Single and paired changes in a nanobody designed against a formyltransferase-like protein

The target was a methionyl-tRNA formyltransferase-like protein from Pseudomonadota.

Target sequence: MDQFDETLRKATANLKENYFQLPIAGSEKVTYRERVYCYELYHQMRVHWPKESMYSLCGEIDKGGHPLVRGNGLDNLKPDFLVHVPGTMDENYLVMEVKPGNCSSKGIAKDIETLNAFVQHANYQRAILLIYGTTLDNLSKRVQNELQRANGEVEIWTHNTCLFSASREG

Starting nanobody, numbered sequentially along the chain: EVQLVESGGGLVQAGGSLRLSCAASGSISNALFVGWYRQAPGKQRVVVASIIAGSLLYYSNSVKGRFTISRDNAKNTVYLQMNSLKPEDTAVYYCWLYRVGEGDYWGQGTQVTVSS

The two are predicted to dock like this:
Amino acid sequence: MDQFDETLRKATANLKENYFQLPIAGSEKVTYRERVYCYELYHQMRVHWPKESMYSLCGEIDKGGHPLVRGNGLDNLKPDFLVHVPGTMDENYLVMEVKPGNCSSKGIAKDIETLNAFVQHANYQRAILLIYGTTLDNLSKRVQNELQRANGEVEIWTHNTCLFSASREG
Amino acid sequence: EVQLVESGGGLVQAGGSLRLSCAASGSISNALFVGWYRQAPGKQRVVVASIIAGSLLYYSNSVKGRFTISRDNAKNTVYLQMNSLKPEDTAVYYCWLYRVGEGDYWGQGTQVTVSS
């Protein structure tokens, strides 16, 4: 089993219920809820990160776009997580985007485009879309169709509740 | 629509240096990638260096430590400083920009020839 996959499973298994903050119908706080999940995921991945790894984890905290210093739309273009050799970029291992279970098919399509662009243009070896707070079957048919089109080039992972770890679909 | 115009190519002796410039007709600060590809005779076009999401720097293994990418957002200009040039760096160098939802934009290319 890949060291990253073990780290992701351990990290997601340690995310407590309050970090899943599901969207409320009619709410525009989706980005806040996603940010809360991503900050804790970053922390848990750092806690479980292999000490001998040559890869560094870059996460949500490294993004520009903090609400107090928000720039233009460019800050929203950065992926939620990157795994690569720092400084030299000798090995670009993994890029990951994270979406809550109430994600739209348009949001999924943009994330898939970004992930594919990193693989194609920056030589990242793996691309993951992690959807939390749901199972694959509970997503809308439009979202499921978008995910099915991307599967094989982008790995789809789900993290249902705090009682489970993330797992790879299909 | 973004137009990209490269300059600074030419003939240089091995071990020498060149600096490429790319002027963009629109903002480069909102691009997911901005940077440089090259295409050697009979080969595929491959990435050389890029600025990713405004701050991350990527270099192919063949140019690491020798080439430096930089930008000036106020001038919408991207630079490639090429040091310690080798004959295998001979190629047409293309300025390139990628925007999410729009795709790739390419310059016309500038020839770099490194003689032994």
């Amino acid at each position: 089993m890949d060291q990253f996959d073990e780290t992701l499973r351990k990290a997601t298994a340690n995310l407590k219920e309050n970090y899943f903050q599901l969207p409320i119908a009619g709410s525009e706080k989706v980005t806040y809820r996603e940010r809360v999940y991503c900050y804790e995921l970053y922390h848990q991945m750092r806690v479980h990160w292999p000490k001998e790894s040559m890869y560094s984890l870059c996460g949500e905290i490294d993004k520009g776009g903090h609400p107090l210093v928000r720039g233009n739309g460019l800050d929203n273009l950065k992926p939620d997580f990157l795994v690569h050799v720092p400084g030299t970029m000798d090995e670009n291992y993994l890029v990951m985007e994270v979406k809550p279970g109430n994600c739209s098919s348009k949001g999924i399509a943009k994330d898939i485009e970004t992930l594919n662009a990193f693989v194609q243009h920056a030589n990242y070896q793996r691309a993951i879309l992690l959807i939390y707070g749901t199972t694959l079957d509970n997503l809308s048919k439009r979202v499921q169709n978008e995910l099915q089109r991307a599967n094989g080039e982008v790995e789809i992972w789900t993290h249902n509740t705090c009682l489970f770890s993330a797992s790879r679909e299909g | 629509e973004v137009q990209l115009v490269e300059s600074g190519g030419g003939l240089v002796q091995a071990g020498g240096s060149l600096r490429l410039s790319c002027a963009a007709s629109g903002s480069i600060s909102n691009a997911l990638f901005v940077g440089w590809y090259r295409q050697a005779p009979g080969k595929q076009r491959v990435v050389v260096a890029s600025i990713i999401a405004g701050s991350l720097l990527y270099y192919s293994n063949s140019v690491k430590g020798r080439f430096t990418i930089s930008r000036d957002n106020a001038k919408n200009t991207v630079y490639l400083q090429m040091n310690s040039l080798k004959p295998e760096d001979t190629a047409v160098y293309y300025c390139w920009l990628y925007r999410v939802g729009e795709g790739d934009y390419w310059g016309q290319g500038t020839q770099v020839t490194v003689s032994s």

All structures, and the effects judged from their interfaces, were computed rather than measured.

1. The first nanobody mutant, p.Tyr58Met in CDR2, was expected to help greatly. Tyrosine had rested against target Met89 and hydrogen-bonded to Asn123, whereas methionine lay along the target's His84, Gly87, Thr88 and Met89. Binder Ser50 also gained contact with target Met89, and binder Tyr59 formed backbone-to-backbone hydrogen bonds with target Gly87 and Met89. The slimmer, flexible side chain probably let the main chains come together. This mutant became the reference, the design on which further changes were made and judged.

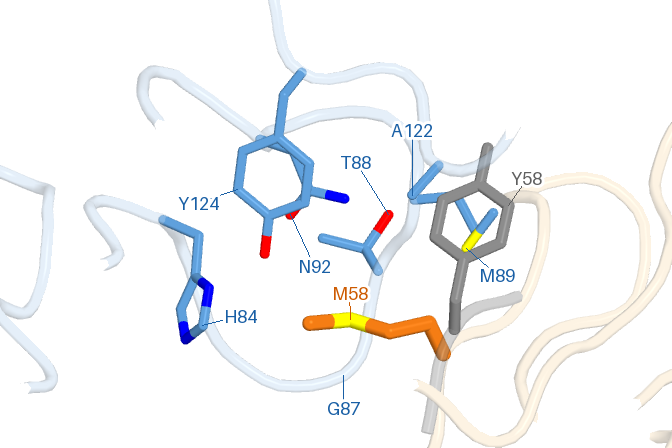
The p.Tyr58Met site, with the old side chain gray, the new one orange, and target residues including His84, Gly87, Thr88 and Met89 blue. These views use one predicted model apiece and draw its polar contacts as dashes; the text goes by what most predictions agree on, which may be fewer bonds.

2. In CDR1, p.Ser29Asn/p.Phe33Ile was expected to hurt badly. Binder Phe33 had nestled against the target's Ala117, Phe118, His121 and Ala122, at the end of a helix, but isoleucine reached only His121. Binder residue 29 stayed marginal. Losing the broad ring was the likelier cause, although the changes were not separated.

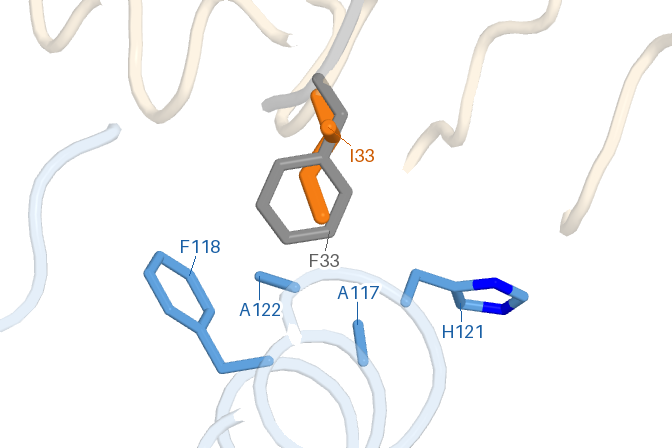
The p.Phe33Ile change beside target Ala117, Phe118, His121 and Ala122.

3. The pair p.Leu57Phe/p.Val100Leu was expected to help. In CDR3, valine had touched target Lys110 and Glu113, while the longer leucine met Glu113 and Thr114 on the same helix. In CDR2, residue 57 only grazed target Gly87 before and after. A better fit against the helix was plausible, but neither change could be credited alone. Both entered the reference.

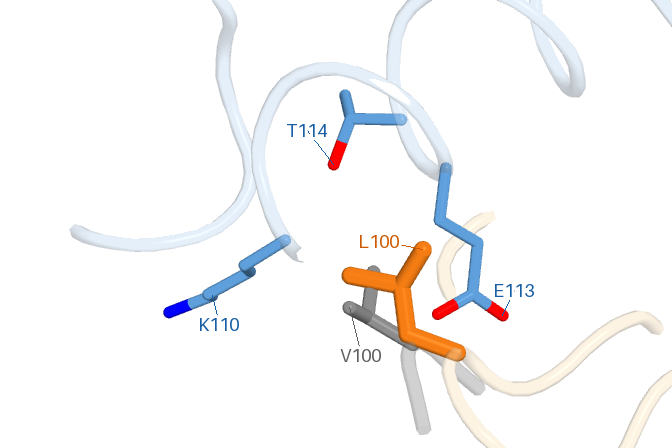
The p.Val100Leu change with target Lys110, Glu113 and Thr114.

4. With p.Tyr59Asp in CDR2, little difference was expected. Aspartate preserved the hydrogen bonds from the binder's backbone to target Gly87, Thr88 and Met89, although binder Lys64 lost contact with Gly87. Position 59 apparently worked through its main chain, making the ring dispensable. The reference kept tyrosine.

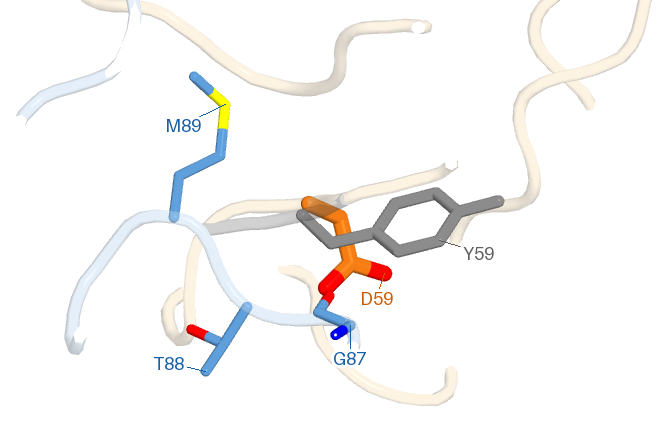
Target Gly87, Thr88 and Met89 around p.Tyr59Asp.

5. Combining two CDR2 changes, p.Ala53Gly/p.Met58Tyr was expected to hurt severely. Without alanine's methyl group, binder residue 53 no longer sat snugly against target Leu77 and Lys78. The restored tyrosine hydrogen-bonded to target His84 and Tyr124 but gave up packing against Gly87, and binder Ser50 and Lys64 lost their contacts with that target loop. The first mutant suggested that tyrosine bore some of the blame, despite its new hydrogen bonds.

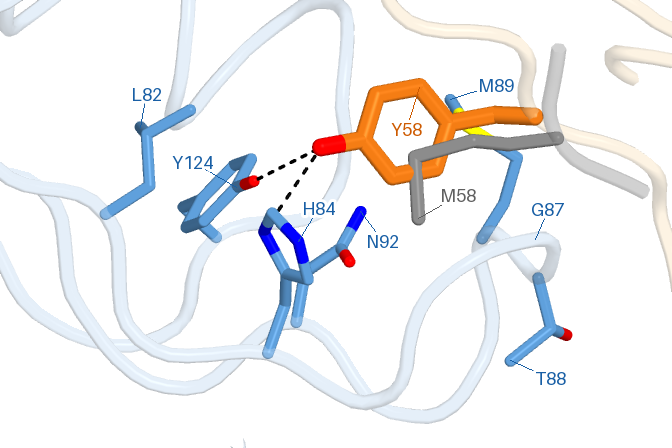
The p.Met58Tyr change among target residues including His84, Thr88, Met89 and Tyr124.

6. The CDR1 change p.Phe33Tyr was expected to hurt greatly. It added only a hydroxyl to the ring that had contacted target Ala117, Phe118, His121 and Ala122, yet the nanobody could no longer be placed reliably. This largely nonpolar patch may have lacked room or a hydrogen-bond partner for the hydroxyl.

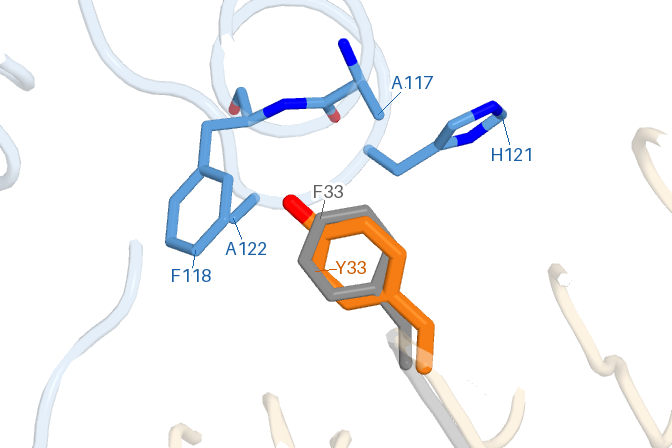
The p.Phe33Tyr change with target Ala117, Phe118, His121 and Ala122.

7. The mutant p.Ser50Val/p.Gly101His was expected neither to help nor to hurt. Valine in CDR2 touched target Met89 as serine had. Histidine in CDR3 retained the backbone hydrogen bond to target Glu113 and added side-chain bonding and packing there, while binder Leu100 lost target Thr114. Gains and losses may have cancelled, and neither change was kept.

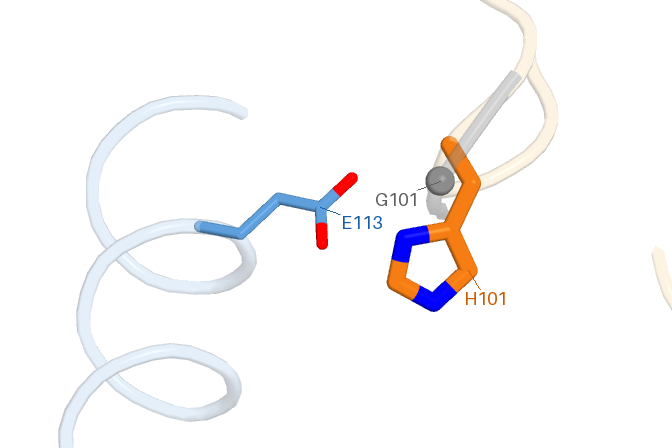
The p.Gly101His change next to target Glu113.

8. No appreciable effect was expected from p.Ser55Gln in CDR2. Serine had only skimmed target Lys78, and the longer glutamine merely brushed target Lys63 and Lys78. Exchanging neutral polar groups at this edge seemed to matter little, and the reference stood.

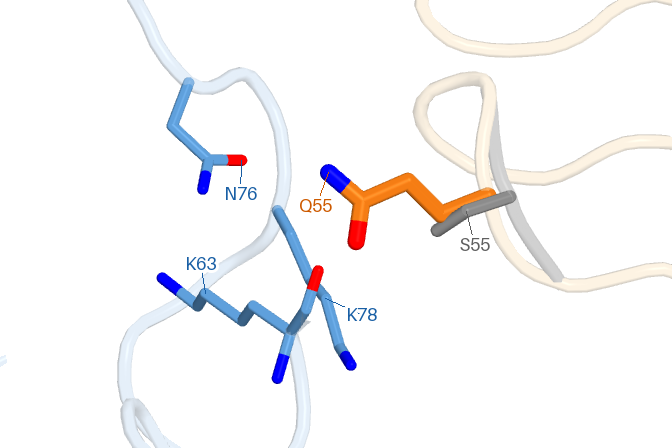
Target Lys63, Asn76 and Lys78 near p.Ser55Gln.

9. Together, p.Ala53Thr/p.Tyr98Glu were expected to hurt considerably. Threonine in CDR2 kept contact with target Lys78 but lost Leu77. In CDR3, the tyrosine ring had lain against target Ala117 and His121, which glutamate hardly reached. Binder Met58 also lost target Thr88. Branching at position 53, a charge replacing the ring at 98, or both could have spoiled the fit.

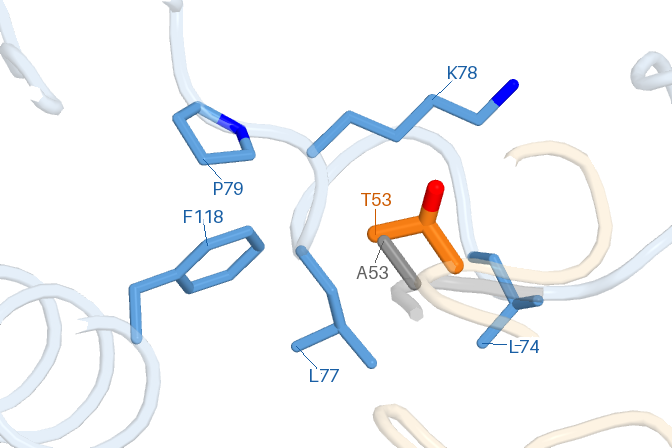
The p.Ala53Thr change with target residues including Leu77, Lys78 and Phe118.

10. The CDR1 pair p.Ser29Asp/p.Leu32Asp was expected to hurt badly. Binder Leu32 had leaned on target Phe118, whereas aspartate contacted Leu77, and residue 29 lost its faint contacts. Binder Phe33 traded target Ala122 for Leu77, and binder Leu100 traded target Thr114 for Lys110. Drawing a carboxylate out of water onto a hydrophobic surface was probably costly, though Asp32 was not tested alone.

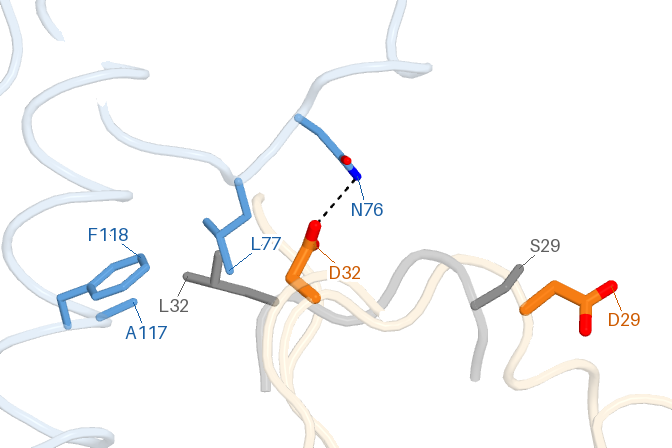
The p.Ser29Asp/p.Leu32Asp changes with target Asn76, Leu77, Ala117 and Phe118.

11. Spanning CDR2 and CDR3, p.Tyr59Met/p.Asp104Ser was expected to help. Methionine maintained the backbone pairing with target Gly87 and Met89, though the bond to Thr88 disappeared, and binder Ile52 gained contact with target Met89. Binder residue 104 remained at the fringe of target His121. The added packing or the removed charge may have contributed, but the contacts did not settle which. Both changes passed into the reference.

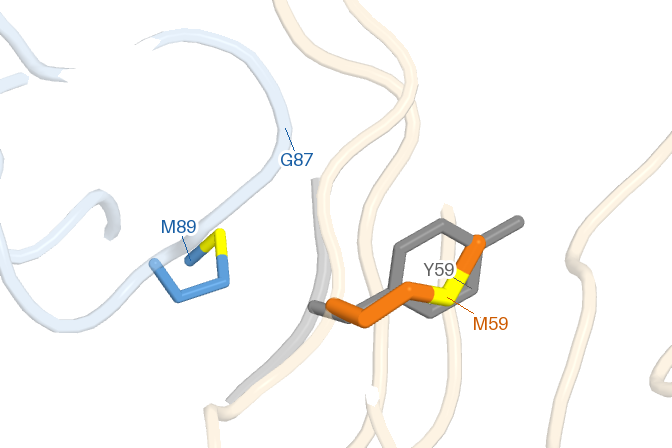
The p.Tyr59Met change alongside target Gly87 and Met89.

12. On its own, p.Ala53Asp in CDR2 was expected to hurt. Alanine's packing against target Leu77 and Lys78 gave way to a salt bridge with target Lys106, with the nanobody sitting differently. The original site probably accommodated a methyl group better than a larger, charged one.

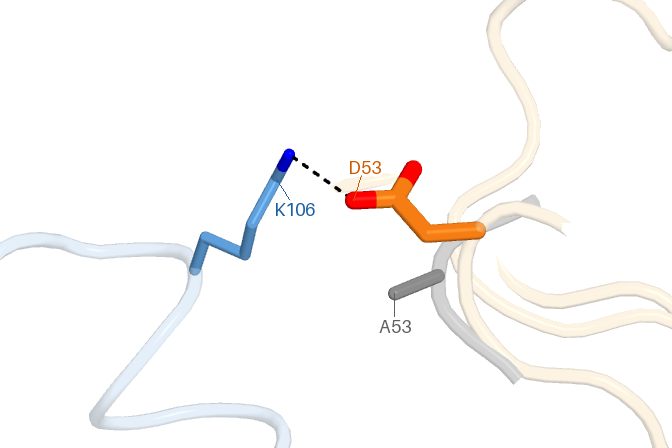
The p.Ala53Asp change and target Lys106, with the previous binder superimposed on the mutant's pose.

13. For p.Phe33Trp/p.Tyr98Ile, in CDR1 and CDR3, the expectation was that it would hurt severely. Both original rings had contacted target Ala117 and His121, and their replacement left no trustworthy model of the complex. Tryptophan may have been too bulky, or isoleucine too short, but there were no dependable contacts to tell.

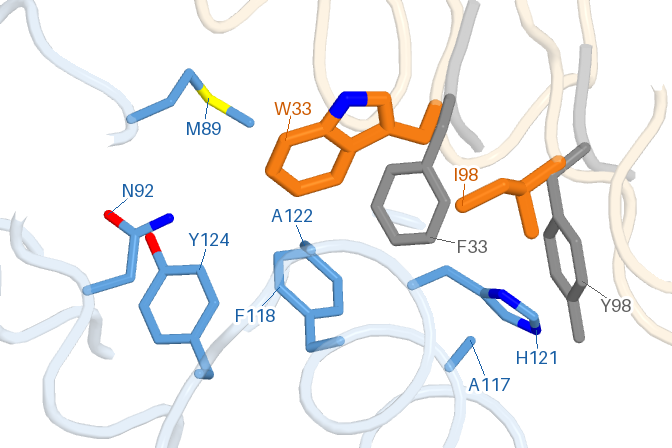
The p.Phe33Trp/p.Tyr98Ile changes with target residues including Ala117, Phe118, His121 and Ala122.

14. Within CDR2, p.Gly54Leu/p.Met59Trp was expected to hurt greatly. Leucine reached target Val69 and Leu74, where glycine had made no lasting contact. Tryptophan kept the backbone pairing and added packing against target Gly87, while binder Ile52 lost target Met89. These contacts did not readily explain so large a setback, though the loop may have needed glycine's conformational freedom.

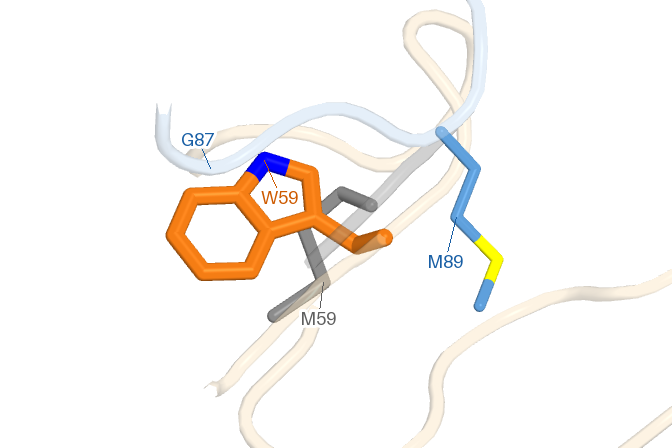
Target Gly87 and Met89 beside p.Met59Trp.

15. The CDR2 mutant p.Ser55Lys/p.Leu56Gln was expected to hurt. Binder Leu56 had spanned target Lys78 and His84, but glutamine held only His84. Binder Lys55 lost serine's light contact with target Lys78. Reduced hydrophobic packing or repulsion between the lysines could have been responsible, and neither change was kept.

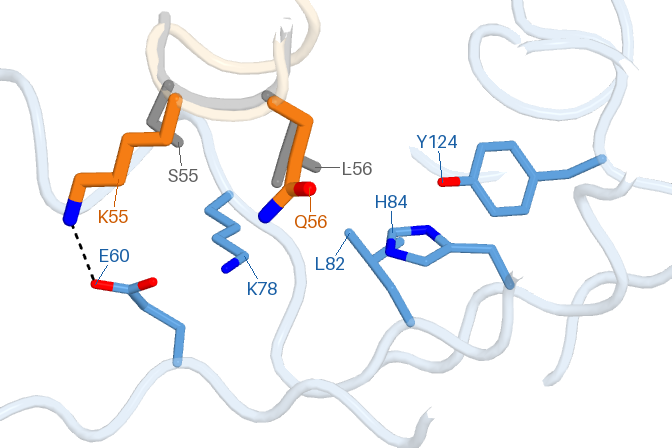
The p.Ser55Lys/p.Leu56Gln changes with target residues including Lys78, Leu82 and His84.

The best design overall was mutant 11, carrying p.Leu57Phe/p.Tyr58Met/p.Tyr59Met/p.Val100Leu/p.Asp104Ser. Relative to the starting nanobody, this set was expected to help greatly, and its interface was predicted with confidence.

Final sequence: EVQLVESGGGLVQAGGSLRLSCAASGSISNALFVGWYRQAPGKQRVVVASIIAGSLFMMSNSVKGRFTISRDNAKNTVYLQMNSLKPEDTAVYYCWLYRLGEGSYWGQGTQVTVSS

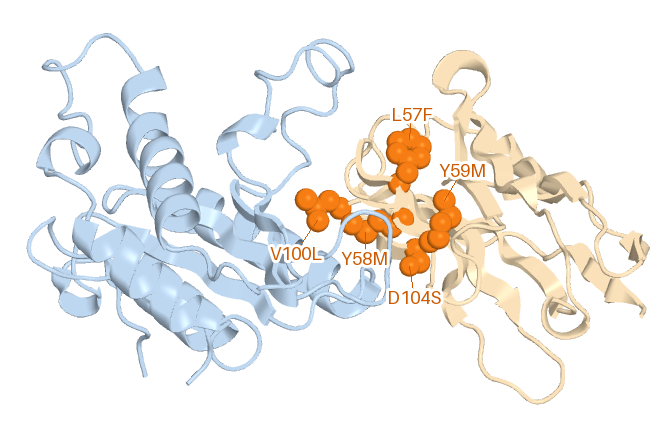
The whole final complex, with the target pale blue, the binder pale orange, and side chains that differ from the start as orange spheres.

The predictions favored a binder that engaged both the target's Gly87–Asp90 loop and its helix around Glu113–His121. At the loop, they preferred flexible methionine to tyrosine at binder position 58, with binder Val47, Ser50 and Ile52 gathered around target Met89 and binder Asn61 hydrogen-bonded to target Thr88 and Asp90. Binder position 59 supplied backbone pairing with every side chain tried.

At the helix, the favored binder kept phenylalanine at 33, supported by hydrophobic Leu32 and aromatic Trp96 and Tyr98, while Leu100 and the Gly101 backbone met target Glu113. Near target Lys78, it kept small Ala53 and nonpolar Leu56.

The clearest things to avoid in the binder were tyrosine at 33 or 58 and aspartate at 53. Paired changes also argued, less directly, against resizing Phe33, placing acids at 32 or 98, enlarging Gly54 or making Leu56 polar. Across these predictions, a new side-chain hydrogen bond or salt bridge did not bring an improvement when close packing was lost with it.